# Mutating a minibinder against an EfeO-type cupredoxin-like protein

The target is an EfeO-type cupredoxin-like domain-containing protein from an unclassified member of the Parcubacteria group.

Target sequence: MVTALLVGGAVVFTKSDSPEKTLGEVYSATIVEGKQIIEIKANSGYSPRLISAKAGIPTTIKMETLNTFDCSASLVIPEISYQKFLKPTGTEEIEIPAEKAKGTMQGLCSMGMYSFQIEFI

Starting binder: SLRERAEREYRIQVREFKRQAREHIRDGRAAMRRREEEGEEVDEEEDERQIARNIREGRRKLIDDIVRFMRRNGFNPTRREIRRQFMRVYDAN

This is the structural model for those sequences.
Amino acid sequence: MVTALLVGGAVVFTKSDSPEKTLGEVYSATIVEGKQIIEIKANSGYSPRLISAKAGIPTTIKMETLNTFDCSASLVIPEISYQKFLKPTGTEEIEIPAEKAKGTMQGLCSMGMYSFQIEFI
Amino acid sequence: SLRERAEREYRIQVREFKRQAREHIRDGRAAMRRREEEGEEVDEEEDERQIARNIREGRRKLIDDIVRFMRRNGFNPTRREIRRQFMRVYDAN
């Protein structure tokens, strides 16, 4: 299968050639005690917006909010049929079983104003 | 219609904003009470003002999102028009 993440070196290559920002940074998920952790802050958008993660590993998305009342609190993740209004302040943990940790997973606010993407490789 | 669907969507957001604002007030006051019980100096008036500021800022950001959402759907409302509609739905619910 095409390893788009491995070609991410082209993005790094582009950054080394120019001071201009042409693409957002891809953040790698971390693995702690056999569980993959993805931390995303929701406040007028999602940060990070592009996440690289290992496929086939049980994964927890930690959605962090702090005084968040905008659209980013209205989270939808279609791939796992998730839809929930996040608490204004707190951490919402979303479990992704290993068998669903594959391909491209998109999160977006319900009005479609903000999004993030997880690439499971 | 497209306009009716868009307006239904943001009415949902306004109702949830009101619920979230109430939750923020409750949680903020509970936190104040716990700090007082633990012997901390608490400026109640300033803490209440901060709670209100958080909600006001949140409302501003949500209204901005709704304006952009309506424009993305082919409408051109002013921010003032959206704020008025926002408050009408808020006050009614």

All structures and binding outcomes here are computational predictions, not measurements.

## Step 1: Glu9His and His24Trp

These two mutations in the binder's first helix are predicted to be very harmful. In the starting design, our first parent, Glu9 hydrogen-bonds to target Ser110 and His24 rests against target Phe69. The variant cannot be placed reliably on the target, so neither mutation can be singled out.

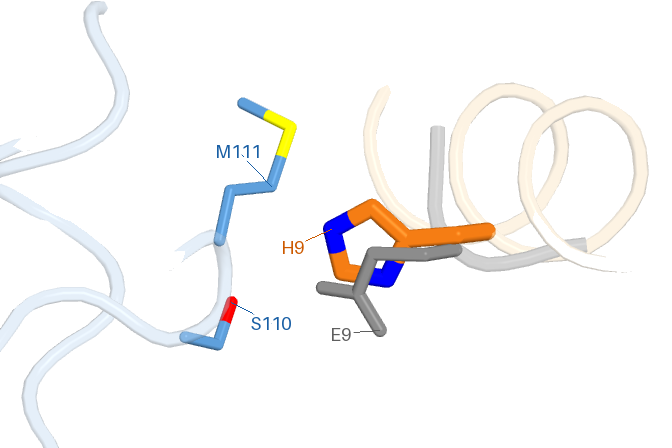
Glu9His overlaid on the parent's pose, with the old side chain gray, the new one orange, and target Ser110 and Met111 blue. These views use one predicted model apiece and draw its polar contacts as dashes; the text counts only contacts that most of the models share.

## Step 2: Glu16Gln and Leu62Met

This variant is inferior to the parent by the score. Gln16 in helix 1 still meets target Phe85, and Met62 in helix 2 still meets target Asp70. Binder Ile12, however, loses its contact with Phe85, which may leave that aromatic ring less well covered.

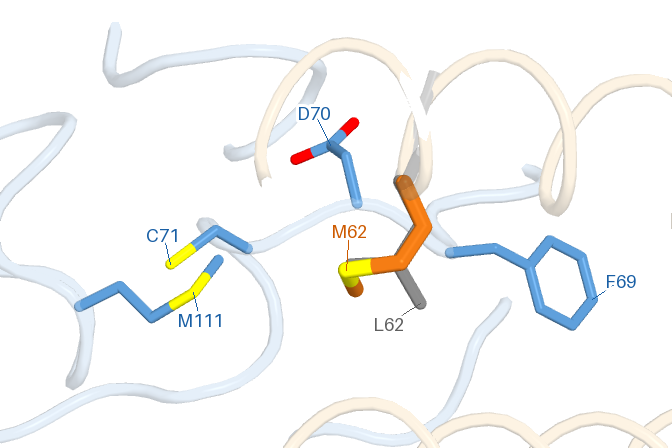
Leu62Met beside target Phe69, Asp70, Cys71 and Met111.

## Step 3: His24Leu and Leu62Tyr

The predicted effect is severely harmful. The parent sets His24 against target Phe69 and Leu62 against target Asp70, but the variant gives no dependable complex. Tyrosine may be too bulky for the leucine's place, though losing the histidine ring could matter as much.

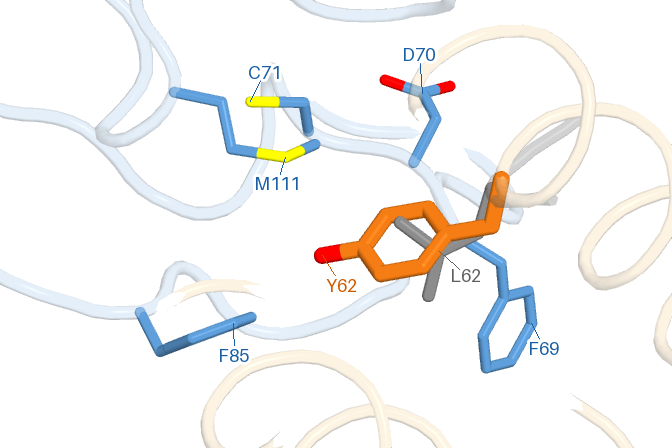
Leu62Tyr among target Phe69, Asp70, Cys71, Phe85 and Met111.

## Step 4: Glu16Asn and Phe69Asn

With these two asparagines, the binder is far inferior by the score. In the parent, Glu16 lies against target Phe85, and the binder's own Phe69, in helix 2, contacts target Met111 and Met113. The new binding mode is uncertain, but short polar side chains plausibly make poor partners for these hydrophobic groups.

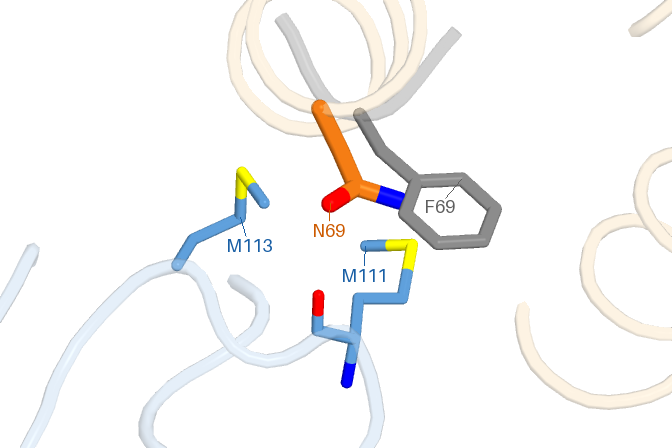
Binder Phe69Asn superimposed on the parent's pose, near target Met111 and Met113.

## Step 5: Asn54Tyr and Arg72Gln

Changing these two helix 2 residues is predicted to be strongly harmful. The parent's Asn54 touches and hydrogen-bonds to target Asn67, while Arg72 bonds to the backbone of target Gly112 and lies along Met113. No trustworthy pose emerges, so crowding by tyrosine and glutamine's shorter reach remain only possible causes.

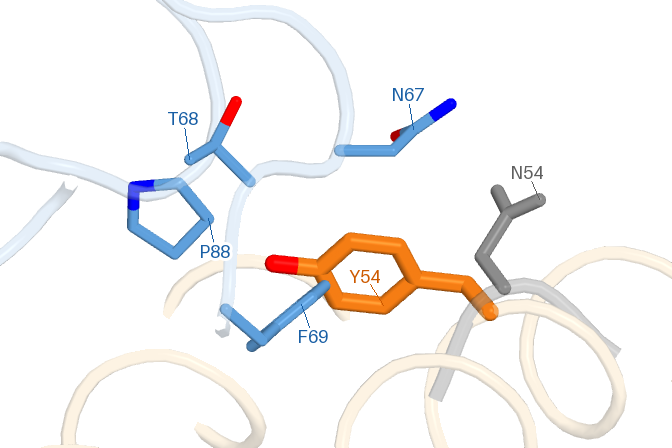
Asn54Tyr overlaid on the parent's pose, with target Asn67, Thr68, Phe69 and Pro88.

## Step 6: Glu9Gln and Asn54Asp

This pair is predicted to be harmless but brings no gain, so the parent stays. Gln9 still hydrogen-bonds to target Ser110, now through the serine's backbone. Asp54 keeps touching target Asn67 but loses the hydrogen bond. Both sites seem to tolerate a change of charge when size and polarity are preserved.

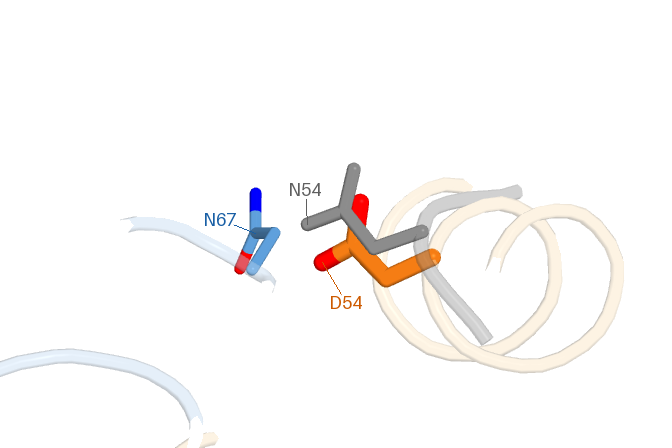
Asn54Asp next to target Asn67.

## Step 7: Glu9Tyr and Ala21Asp

By the score, this helix 1 variant is greatly inferior. The parent's Glu9 bonds to target Ser110, and Ala21 just grazes target Phe69. The variant's placement is unresolved, but a large ring at a polar contact and a charge beside an aromatic surface could each be costly.

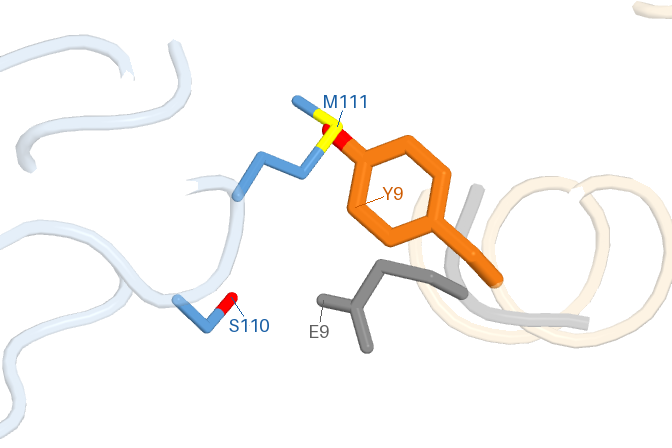
Glu9Tyr superimposed on the parent's pose, near target Ser110 and Met111.

## Step 8: Glu23Tyr and Gly58Ile

Together these mutations are predicted to be highly harmful. In the parent, Glu23 in helix 1 only brushes target Lys87 and Pro88, and Gly58 in helix 2 scarcely reaches target Phe69. Glycine may leave room for that ring which isoleucine would fill, although there is no reliable model of the variant complex to check.

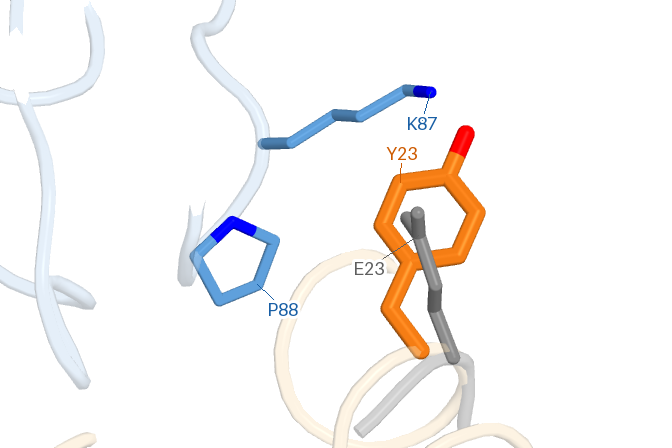
Glu23Tyr overlaid on the parent's pose, beside target Lys87 and Pro88.

## Step 9: Gln20Ser and Asn54Glu

This combination is predicted to be helpful, and both mutations pass into the new parent. Ser20 in helix 1 gives up glutamine's hydrogen bond to the backbone of target Leu86 but stays against target Phe69 and Pro88. Glu54 preserves the contact and hydrogen bond with target Asn67, and binder His24 now reaches Pro88 too. The smaller serine may let the helix settle closer, but the two contributions cannot be separated.

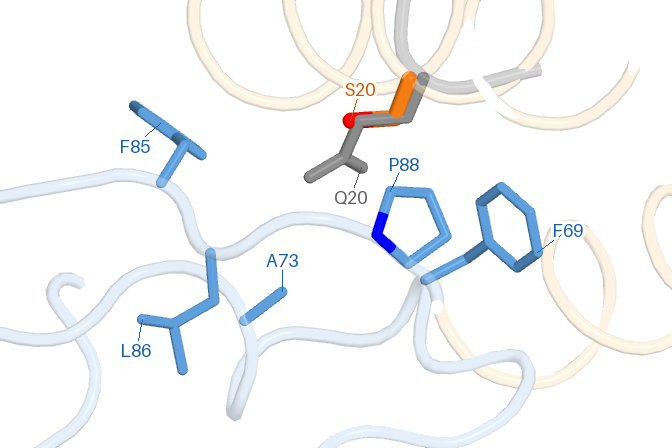
Gln20Ser among target Phe69, Ala73, Phe85, Leu86 and Pro88.

## Step 10: Ser20Asn and His24Ala

Against the new parent, the variant is far inferior by the score. Asn20 retains serine's contacts with target Phe69 and Pro88, whereas Ala24 keeps only the former. A salt bridge from binder Asp27 to target Lys87 also disappears, suggesting that this end of helix 1 loosens from the target loop.

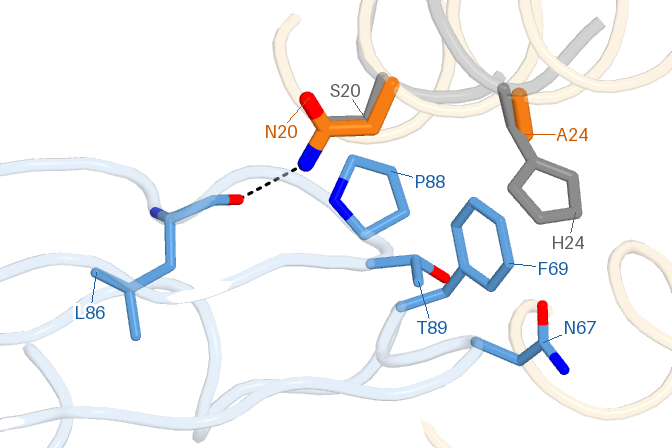
Ser20Asn and His24Ala with target Asn67, Phe69, Leu86, Pro88 and Thr89.

## Step 11: Leu62Phe and Phe69Ala

These binder mutations are predicted to be very harmful. Phe62 extends beyond target Asp70 to Cys71, Phe85 and Met111, and Ala69 still touches target Met111 and Met113. In helix 1, Tyr10 gains target Met111 and Ser20 gains Phe85, but Glu9 loses Ser110 and Met111, and Ile12 loses Phe85. Redistributing the bulk appears to shift the binder, and the added contacts do not compensate.

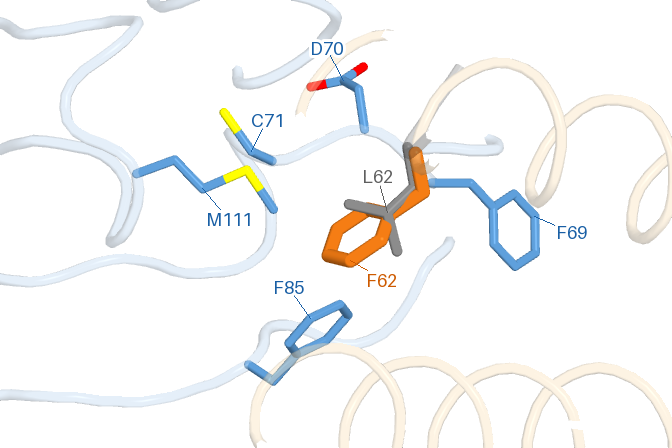
Leu62Phe, with the parent overlaid on the variant's pose, among target Phe69, Asp70, Cys71, Phe85 and Met111.

## Step 12: Glu16Lys and Asp65Ser

The result is markedly inferior by the score. Asp65 in helix 2 sits near the like charge of target Asp70, yet it also contacts target Cys71 and Tyr114, hydrogen-bonding to the cysteine's backbone and to the tyrosine. Ser65 merely skims target Met111 and Tyr114. Lys16 stays on target Phe85, but binder Ile12 and Gln13 leave that ring, and Glu23 stops packing against target Lys87. The aspartate's bonds may outweigh its repulsion, though the lysine could share the blame.

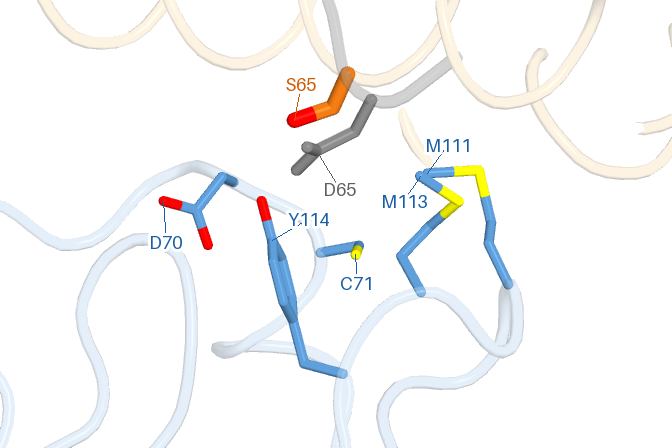
Asp65Ser near target Asp70, Cys71, Met111, Met113 and Tyr114.

## Step 13: Gln13Val and Arg72Phe

These hydrophobic replacements are predicted to be severely harmful. Gln13 in helix 1 hydrogen-bonds to target Ser74 and Ser110 and touches Phe85 and Met111, of which valine keeps only Met111. Phe72 makes no lasting contact, forfeiting arginine's hold on target Gly112 and Met113. Binder Glu9 and Ile12 lose their partners as well. Neither new side chain can hydrogen-bond, which probably contributes.

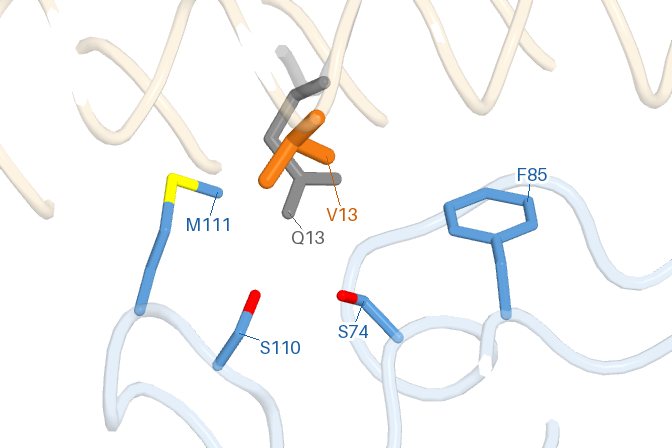
Gln13Val with target Ser74, Phe85, Ser110 and Met111.

## Step 14: Leu2Asn and Gln13His

This variant is superior by the score, and both mutations carry forward. Position 2, at the start of helix 1, has no stable target contact before or after. His13 loses the bond to target Ser74, keeps Ser110, Phe85 and Met111, and adds Cys71. An imidazole can hydrogen-bond while offering a flat packing face, which may suit this mixed site, but its effect is not tested alone.

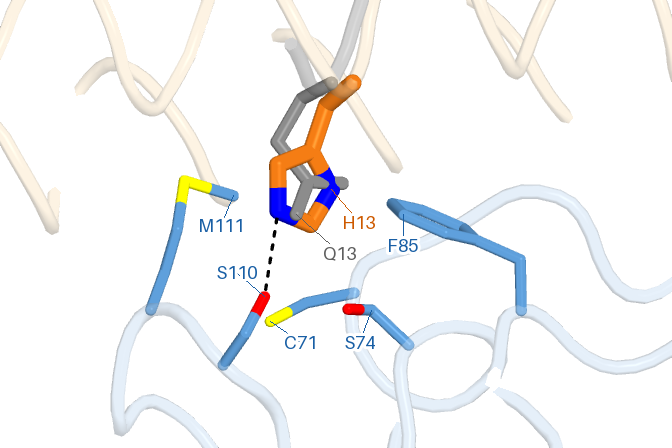
Gln13His among target Cys71, Ser74, Phe85, Ser110 and Met111.

## Step 15: Glu9Asp and Glu54Leu

Replacing these two glutamates is predicted to be strongly harmful. In the current parent, Glu9 bonds to target Ser110 and Glu54 leans on target Asn67. The variant has no convincing docked arrangement. Aspartate may fall short of the serine, or leucine may be a poor neighbour for the polar asparagine.

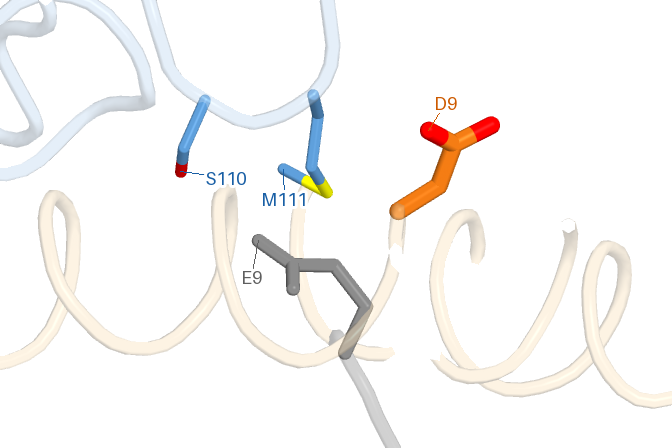
Glu9Asp superimposed on the parent's pose, beside target Ser110 and Met111.

## Step 16: Tyr10Phe and Phe69Pro

By the score, this binder is inferior to its parent. Phe10 in helix 1 loses tyrosine's faint contact with target Met111. Pro69 keeps target Met113 but loses Met111, and binder Arg72 lets go of target Gly112 and Met113. Proline lacks a backbone NH and may distort helix 2, which would explain the losses a turn away.

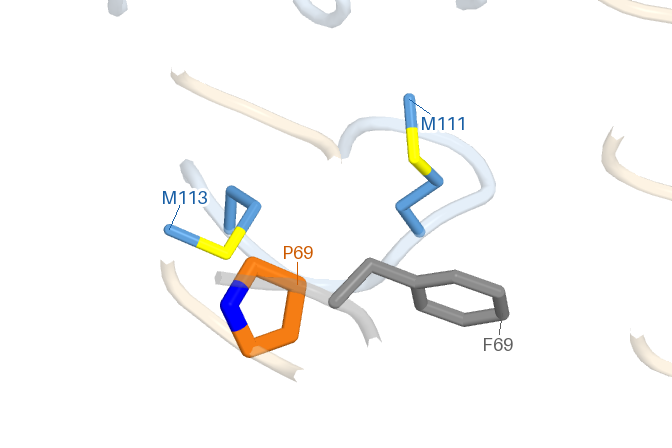
Binder Phe69Pro next to target Met111 and Met113.

## What the target wants from a binder

The best design carries Leu2Asn, Gln13His, Gln20Ser and Asn54Glu. It is superior to the start by the score, and its interface is confidently predicted.

Final sequence: SNRERAEREYRIHVREFKRSAREHIRDGRAAMRRREEEGEEVDEEEDERQIAREIREGRRKLIDDIVRFMRRNGFNPTRREIRRQFMRVYDAN

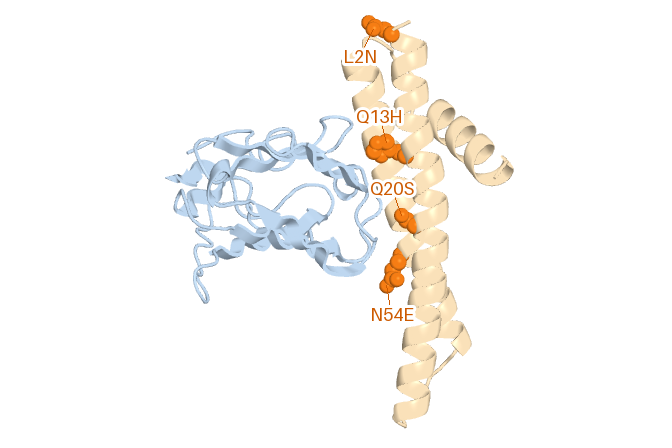
The final complex, with the target pale blue, the binder pale orange and the mutated side chains as orange spheres.

Because every step pairs two mutations, preferences at single positions are inferences. On helix 1, the predictions favor a long polar residue at 9, glutamate or glutamine, for target Ser110, and a histidine at 13 that both bonds and packs. Ile12 and Glu16 cover target Phe85. Phe17, a small Ser20 and His24 gather around target Phe69, the latter two also meeting Pro88, while Glu23 forms a salt bridge with target Lys87.

On helix 2, they favor a polar residue at 54 beside target Asn67 and leucine at 62 against target Asp70. Asp65 bonds to target Cys71 and, along with binder Arg68, to Tyr114. The binder's hydrophobic Ile66 and Phe69 cover the target's Met111 to Met113 loop, where the long Arg72 reaches the Gly112 backbone.

The predictions disfavor variants with rings or a shortened side chain at binder position 9, aromatic bulk at 62, or replacements of the binder's Glu16, His24, Asp65, Phe69 or Arg72. They also suggest preserving the contact between binder Ile12 and target Phe85, whose loss recurs among the inferior designs.